A binder for the ribosomal silencing factor RsfS, from Gammaproteobacteria, faces a mixed chemical problem. The site combines aromatic and aliphatic side chains on strands and helices with acidic groups in nearby loops. Greasy surfaces favor close cover, while charged and polar groups need partners or access to water.

The target sequence is: MLREELKDFLADKADDMKAENIQIINVEGKSNVTDFMIVCTGTSKRHVASIAEHASEEVKKMGMDPLAMDGEEQGEWVILDMGTSMLHVMQEEQRELYQLEKLWG

The starting binder, a nanobody, is: QVQLQESGGGLVQAGGSLRLSCKASGITLSKYTMTWYRQAPGKERELVALIARKRFADTVDSVKGRFTISRDNVQNTVYLEMNNLKPEDTAVYYCNARNGSTGANYWGQGTQVTVSS

Backbone model:
């Protein structure tokens, strides 16, 4: 899967699980960690974890291996690292608190 | 009691390097989102770098490639490696620790960085 397709696929899988306020941010040249950030909101710790788990399962079905998944035990902010794209699933409180988008804007 | 203590600031010529440290007591840094901010005279405090989770770390665009944030969980310390310093980097640098689950929000008292031309 091309990186342009992967970012859209991750957003689509987050949407499957009813993630809110899904944003795809092109961070090429603005971030040292990836090319695209997908940031979205879950309504509870369980929902946040479920969104990330679903996305992870779906990319595996497409023959890709995530580099890492971090934070799934706590469920307030889960990161799925795919290399060229990184999915951030956050509860609204943590999303507003950390305002990660300011790093890239 | 929780304390964040910044150190490593000072006066340096443009093109030079400094390493800032933020040592914590009373909390375990790995459970926190750690951020460096800076504030120049007459300006608002601005974000510089963030490190969180097990391995997520990034900086703002204006310092990209020159600054690196890192964490040593054994020493309970966060670092900001600053290379190729410019006069516009002159500011007081603050360490911040936040835990979104508990609402905890701690600030250090800051360390001055002055870059002369």
């Amino acid at each position: 899967m091309l990186r342009e397709e992967l970012k859209d696929f991750l957003a689509d899988k987050a949407d499957d699980m009813k993630a809110e306020n899904i944003q795809i941010i092109n961070v090429e040249g603005k971030s040292n960690v990836t090319d695209f950030m997908i940031v979205c909101t879950g309504t509870s710790k369980r929902h946040v974890a479920s969104i990330a788990e679903h996305a992870s399962e779906e990319v595996k079905k497409m023959g890709m291996d995530p580099l890492a998944m971090d934070g799934e035990e706590q469920g307030e902010w889960v990161i799925l690292d795919m290399g060229t794209s990184m999915l951030h699933v956050m509860q609204e409180e943590q999303r507003e608190l950390y305002q990660l988008e300011k790093l890239w804007g | 009691q929780v304390q964040l203590q910044e150190s490593g600031g000072g006066l340096v010529q443009a093109g030079g390097s400094l390493r800032l440290s933020c040592k914590a007591s009373g909390i375990t840094l790995s459970k926190y989102t750690m951020t460096w901010y800076r504030q120049a005279p007459g300006k608002e405090r601005e974000l510089v770098a963030l490190i969180a989770r097990k391995r997520f770390a990034d900086t703002v665009d204006s310092v990209k490639g020159r600054f690196t944030i890192s964490r040593d969980n054994v020493q309970n310390t966060v670092y900001l490696e600053m290379n190729n310093l410019k006069p516009e980097d002159t500011a007081v640098y603050y360490c911040n620790a936040r835990n979104g689950s508990t609402g905890a929000n701690y600030w250090g008292q800051g360390t001055q960085v002055t870059v002369s031309s």

Numbering runs sequentially along each chain, without an antibody scheme. All structures and outcomes here come from computation, not experiment. Each round makes substitutions in the incumbent, the leading binder at that point, and is judged against it.

## Round 1: F56G

Does F56G raise, lower or preserve predicted binding? It lowers it sharply. Binder Phe56, in CDR2, lies against target Trp77, Ile79, Met86, His88 and Leu103. With glycine, no reliable complex emerges, probably because nothing replaces the ring on this largely hydrophobic patch.

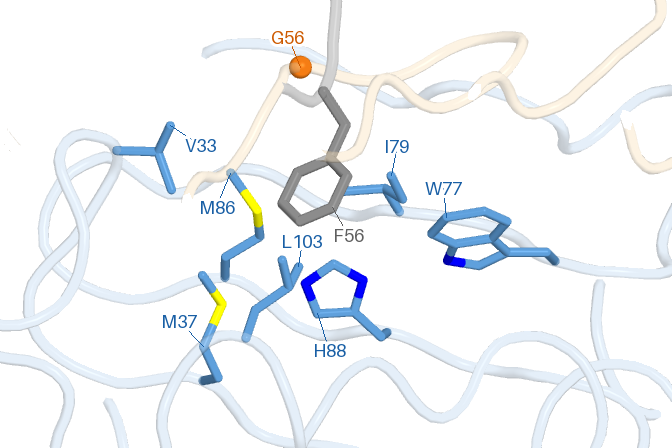
F56G overlaid on the earlier pose near target Trp77, Ile79 and Met86, with the old side chain gray, the new orange and target residues blue. Throughout, dashed lines are the polar contacts of just the one model drawn; the text follows the consensus of the predictions, so the two can differ.

## Round 2: K54R, D58W, G100S

Do K54R, D58W and G100S leave predicted affinity intact? No, it drops steeply. In the incumbent's CDR2, the Lys54 backbone hydrogen-bonds to target Asp70, and Asp58 bonds to target Ser31 and Trp104. The CDR3 Gly100 backbone bonds to target Gln94 and Tyr98. The variant cannot be placed with confidence. Tryptophan may crowd a polar spot, but no substitution is tested alone.

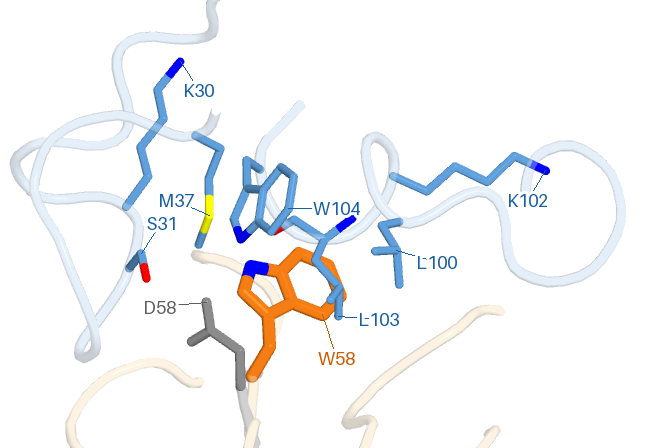
D58W overlaid on the earlier pose near target Ser31 and Trp104.

## Round 3: R98F

Would R98F make the modelled binding worse or better? Worse. Binder Arg98, in CDR3, rests on target Leu97 and hydrogen-bonds to its backbone. Phenylalanine contacts target Leu97 and Tyr98 but cannot make that bond, and binder Gly100 loses its bond to the tyrosine. The ring may disturb the loop more than its contact repays.

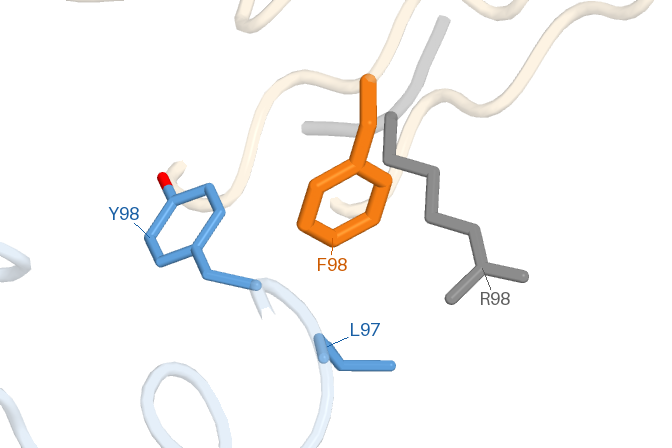
R98F beside target Leu97 and Tyr98.

## Round 4: R53V

Is R53V expected to strengthen, weaken or preserve binding? To weaken it. Binder Arg53, in CDR2, reaches target Asp70, Trp77 and Ile79, whereas valine holds no lasting contact. Binder Phe56 gains target Val33 and Met37, but a short, branched side chain seems a poor substitute at this partly acidic edge.

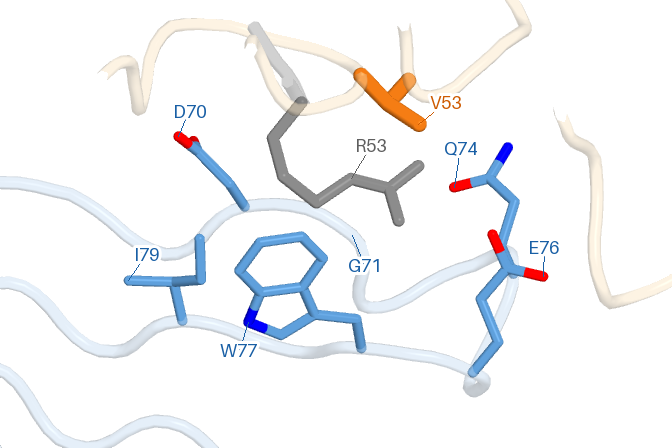
R53V near target Asp70, Trp77 and Ile79.

## Round 5: T59I

Could T59I boost predicted binding? No, it reduces it. Threonine and isoleucine at this CDR2 position both only graze target Lys30 and Leu103. Binder Arg98 loses its bond to the target Leu97 backbone, but the local contacts do not explain the decline.

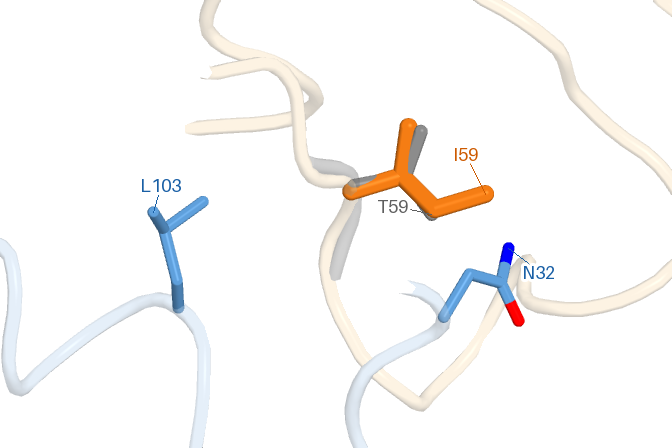
T59I near target Asn32 and Leu103.

## Round 6: T59N

Does T59N make for tighter predicted binding? No, it is weaker. Asparagine merely brushes target Leu103. Elsewhere, binder Thr33 loses its bond to target Tyr98 and binder Arg53 leaves target Trp77. Since greasy and polar replacements both fall short, Thr59 may help shape CDR2.

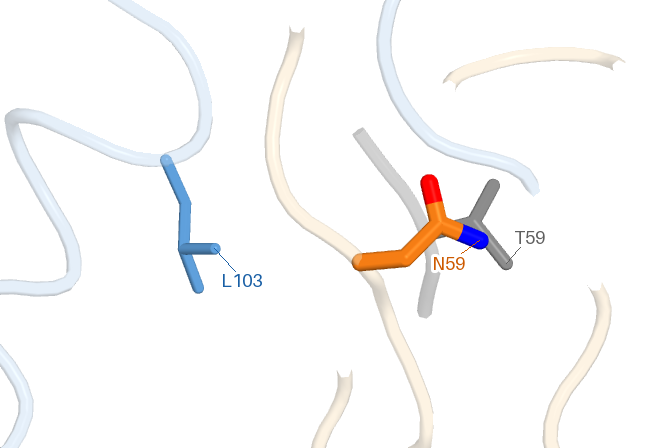
T59N beside target Leu103.

## Round 7: R53I

Does R53I raise, lower or maintain computed affinity? It lowers it. Isoleucine touches target Gln74 in place of the Asp70, Trp77 and Ile79 that arginine reaches. Binder Lys54 gains a salt bridge to target Glu72, apparently without compensating. As with valine, a branched hydrocarbon seems ill-suited here.

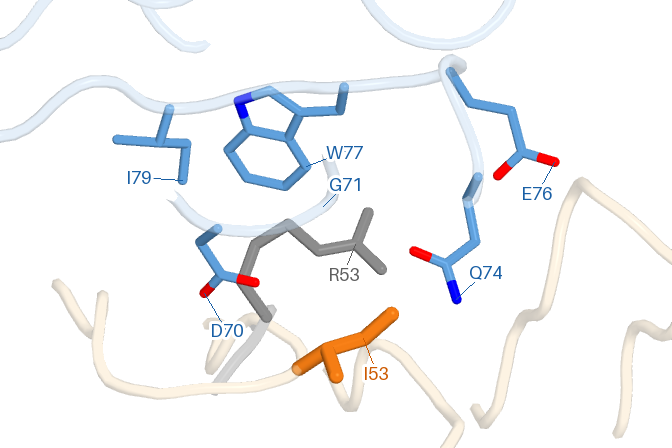
R53I near target Asp70, Gln74 and Trp77.

## Round 8: S101K

Is predicted affinity intact after S101K? No, it falls. Binder Ser101, in CDR3, hydrogen-bonds to target Glu76. Lysine instead lies against target Gln74 and bonds through its backbone to target Lys45. Its charge finds no salt bridge despite the nearby acids, so the short hydroxyl is plausibly the better match.

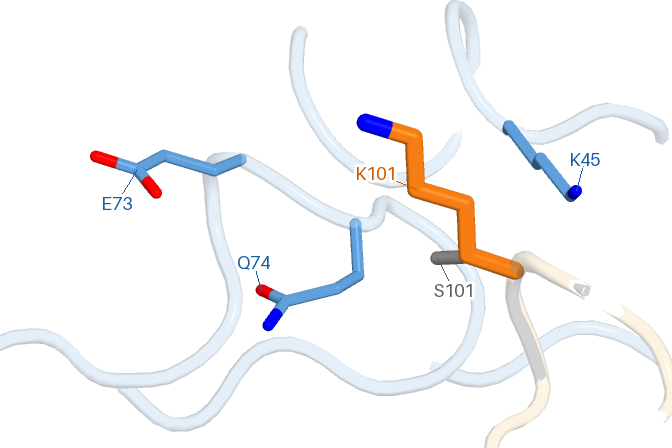
S101K near target Lys45, Glu73 and Gln74, with the old binder overlaid on the new pose.

## Round 9: T33W, R55V, G100Y

Would T33W, R55V and G100Y make the binder worse or better in prediction? Far worse. In the incumbent, CDR1 Thr33 and the Gly100 backbone both hydrogen-bond to target Tyr98, while CDR2 Arg55 skims target Ala68 and Asp70. The variant has no dependable pose. Large rings may overfill the space around that tyrosine, though the separate effects are unknown.

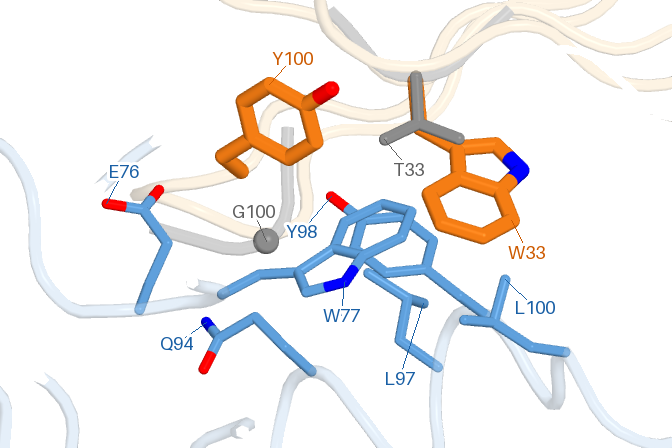
G100Y and T33W overlaid on the earlier pose near target Trp77, Gln94 and Tyr98.

## Round 10: R98N

Does R98N strengthen, weaken or preserve binding, by the computed estimate? It strengthens it. Asparagine gives up arginine's bond to the target Leu97 backbone and only brushes target Gln94, Leu97 and Tyr98. Binder Thr33 loses its bond to that tyrosine, but binder Thr35 and Leu50 settle against it, and Leu50 shifts from target Leu103 to Trp77.

A smaller polar residue may let its neighbors fit more closely, which bulky phenylalanine would not. R98N joins the incumbent.

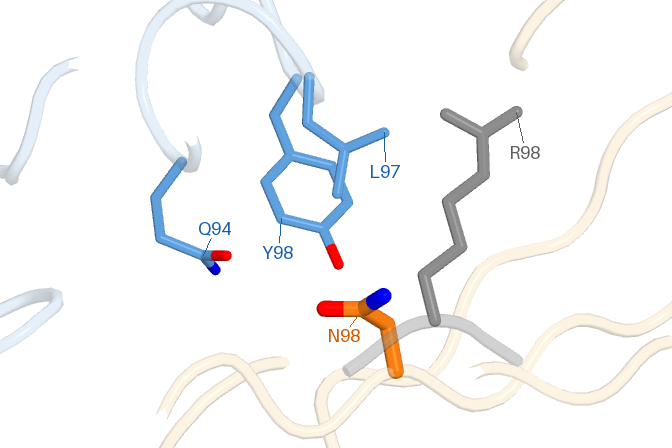
R98N beside target Gln94, Leu97 and Tyr98.

## Round 11: R53G, K54R, N99Q

Could R53G, K54R and N99Q boost predicted binding? Yes, it rises. Glycine surrenders the contacts of binder Arg53, which now include a salt bridge to target Glu76. Binder Arg54 keeps lysine's backbone bond to target Asp70, adds a salt bridge to it and leans on target Ala68. In CDR3, Gln99 skims target Gln74 and Glu76, where Asn99 has no steady partner. Binder Arg55 also gains target Met86 and a bond to the target Val33 backbone.

Glycine may allow CDR2 to rearrange as valine and isoleucine cannot, but the credit belongs to the set. All three are carried forward.

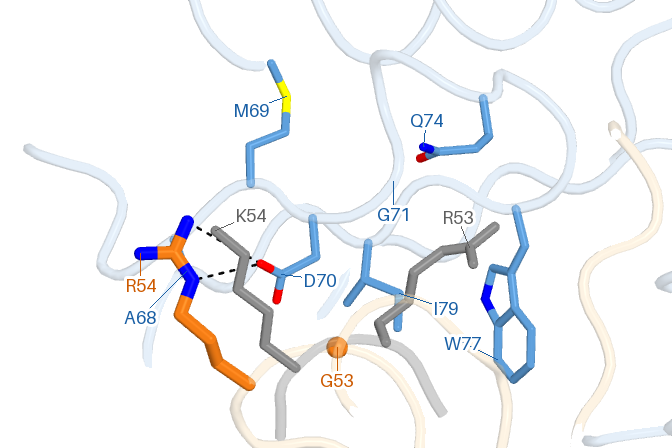
R53G and K54R near target Ala68, Asp70 and Trp77.

## Round 12: F56I

Does F56I improve predicted binding? No, it becomes far weaker. Binder Phe56 now sits among target Met37, Trp77, Ile79, Met86, His88, Leu100 and Trp104. Isoleucine, like glycine, yields no trustworthy pose. Hydrophobicity alone seems insufficient, and the pocket probably needs the ring's size and flat shape.

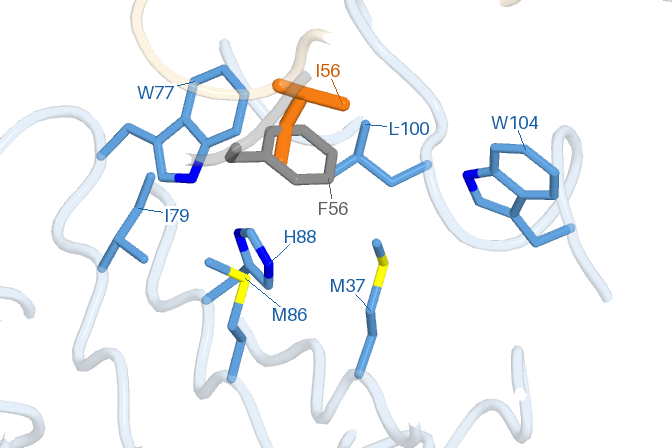
F56I among target Met37, Trp77, Ile79 and Trp104.

## Round 13: A52F

Does A52F raise, lower or preserve modelled affinity? It raises it. Binder Ala52, in CDR2, touches only target Trp77. Phenylalanine keeps that contact and extends to target Gly71 and Ile79, probably covering nonpolar surface that a methyl group cannot reach. A52F enters the incumbent.

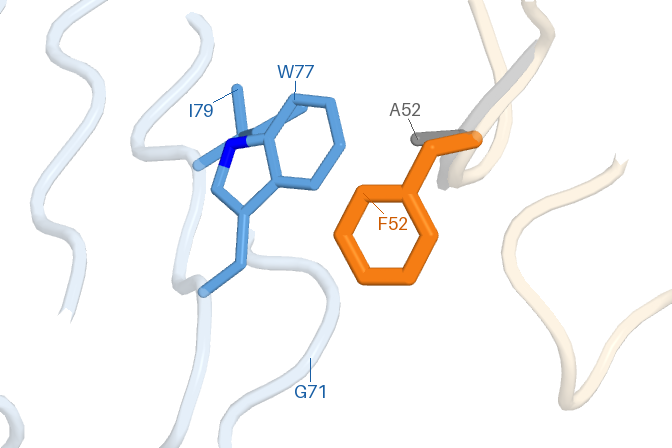
A52F beside target Gly71, Trp77 and Ile79.

## Round 14: T33V, F52A, Q99R

Do T33V, F52A and Q99R leave computed affinity intact? No, it drops sharply. Binder Val33 meets target Trp77 and Tyr98, as threonine does. Binder Ala52 loses target Gly71 and Ile79, and binder Arg99 only grazes target Gln74, where glutamine rests firmly. Removing the ring undoes the previous gain and likely contributes, but the other substitutions may add to the loss.

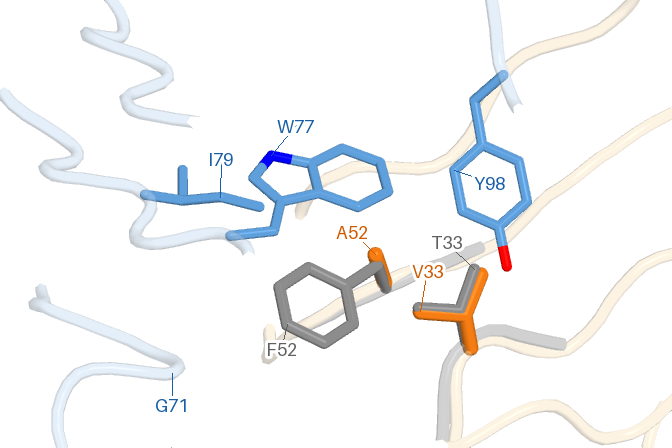
F52A and T33V near target Trp77, Ile79 and Tyr98.

## Round 15: R54N

Would R54N make predicted binding worse or better? Worse. Asparagine retains the backbone bond to target Asp70 but loses arginine's salt bridge and its contact with target Ala68. Binder Arg55 also lets go of target Val33 and Met86. This single change suggests that a long, positive side chain suits the acidic loop.

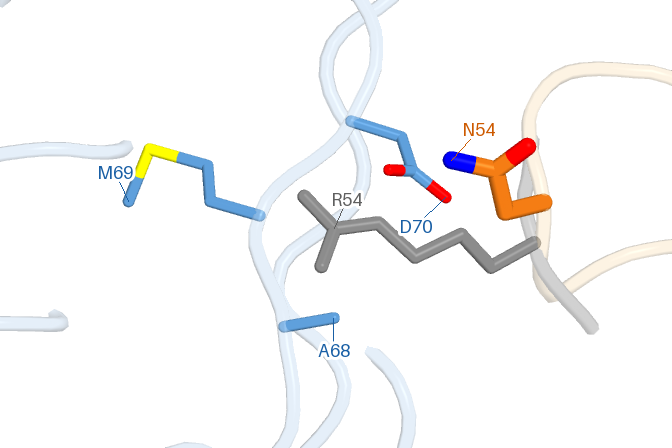
R54N beside target Ala68, Met69 and Asp70.

## Round 16: F52V, D58E, Q99R

Are F52V, D58E and Q99R expected to strengthen, weaken or preserve binding? To weaken it. Binder Val52 keeps target Trp77 and Ile79 but misses Gly71. Binder Glu58 retains aspartate's bond to target Trp104 and adds one to Ser31. Binder Arg99 stays against target Gln74, while binder Ser101 leaves it. The added bond may not repay the lost ring, though the effects cannot be separated.

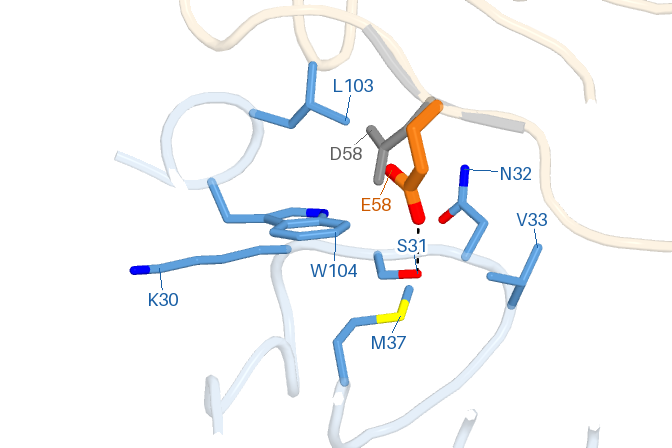
D58E near target Ser31 and Trp104.

## Round 17: F52T, N98R, G100R

Could F52T, N98R and G100R boost modelled binding? No, it falls steeply. Binder Thr52 holds only target Trp77, and binder Arg98 returns to target Leu97. Binder Arg100 keeps glycine's backbone bond, now to target Glu76, and gains a salt bridge to Glu93, while binder Ser101 loses a bond to Glu76. Giving up both Phe52 and Asn98 plausibly outweighs the new charge pair.

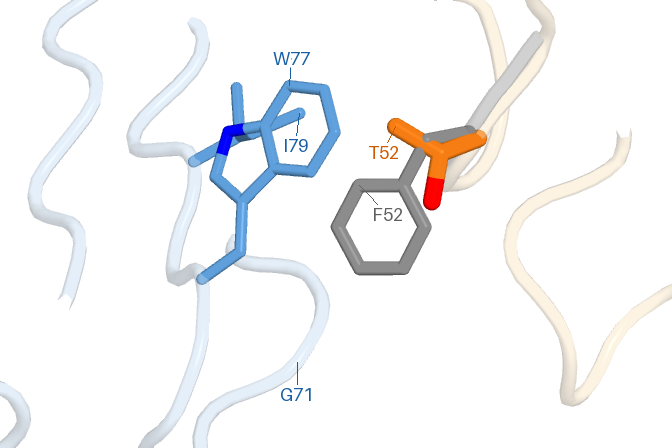
F52T beside target Gly71, Trp77 and Ile79.

## What the target asks of a binder

The best design comes from round 13 and carries A52F, R53G, K54R, R98N and N99Q. Its interface is confidently modelled, and it is predicted to bind far better than the start.

Its sequence is: QVQLQESGGGLVQAGGSLRLSCKASGITLSKYTMTWYRQAPGKERELVALIFGRRFADTVDSVKGRFTISRDNVQNTVYLEMNNLKPEDTAVYYCNANQGSTGANYWGQGTQVTVSS

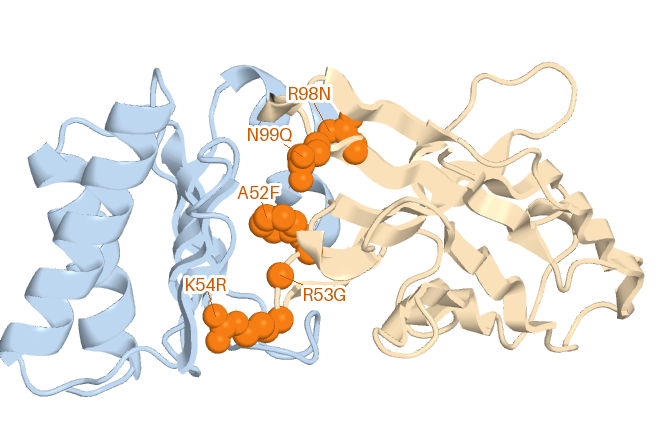
The final complex, with the target pale blue, the binder pale orange and side chains that differ from the start as orange spheres.

The predictions favor aromatic cover of the target's hydrophobic strands. Binder Phe56 fills the pocket around target Trp77 and Ile79, and binder Phe52 extends the cover toward target Gly71. Binder Thr33, Thr35 and Leu50 gather on target Tyr98, apparently helped by a compact polar residue at binder position 98.

At the rim, they favor matched polar groups. Binder Arg54 pairs with target Asp70, and binder Arg55 with target Asp81. Binder Asp58 bonds to target Trp104, and binder Gly100 and Ser101 hold target Glu76.

They disfavor smaller side chains at binder positions 52 and 56, branched hydrocarbons at 53, bulk at 98, lysine at 101 and either tested replacement of Thr59. Keeping Gly100 is prudent, although it is only ever changed alongside other residues. Throughout, a new contact needs weighing against what its neighbors lose.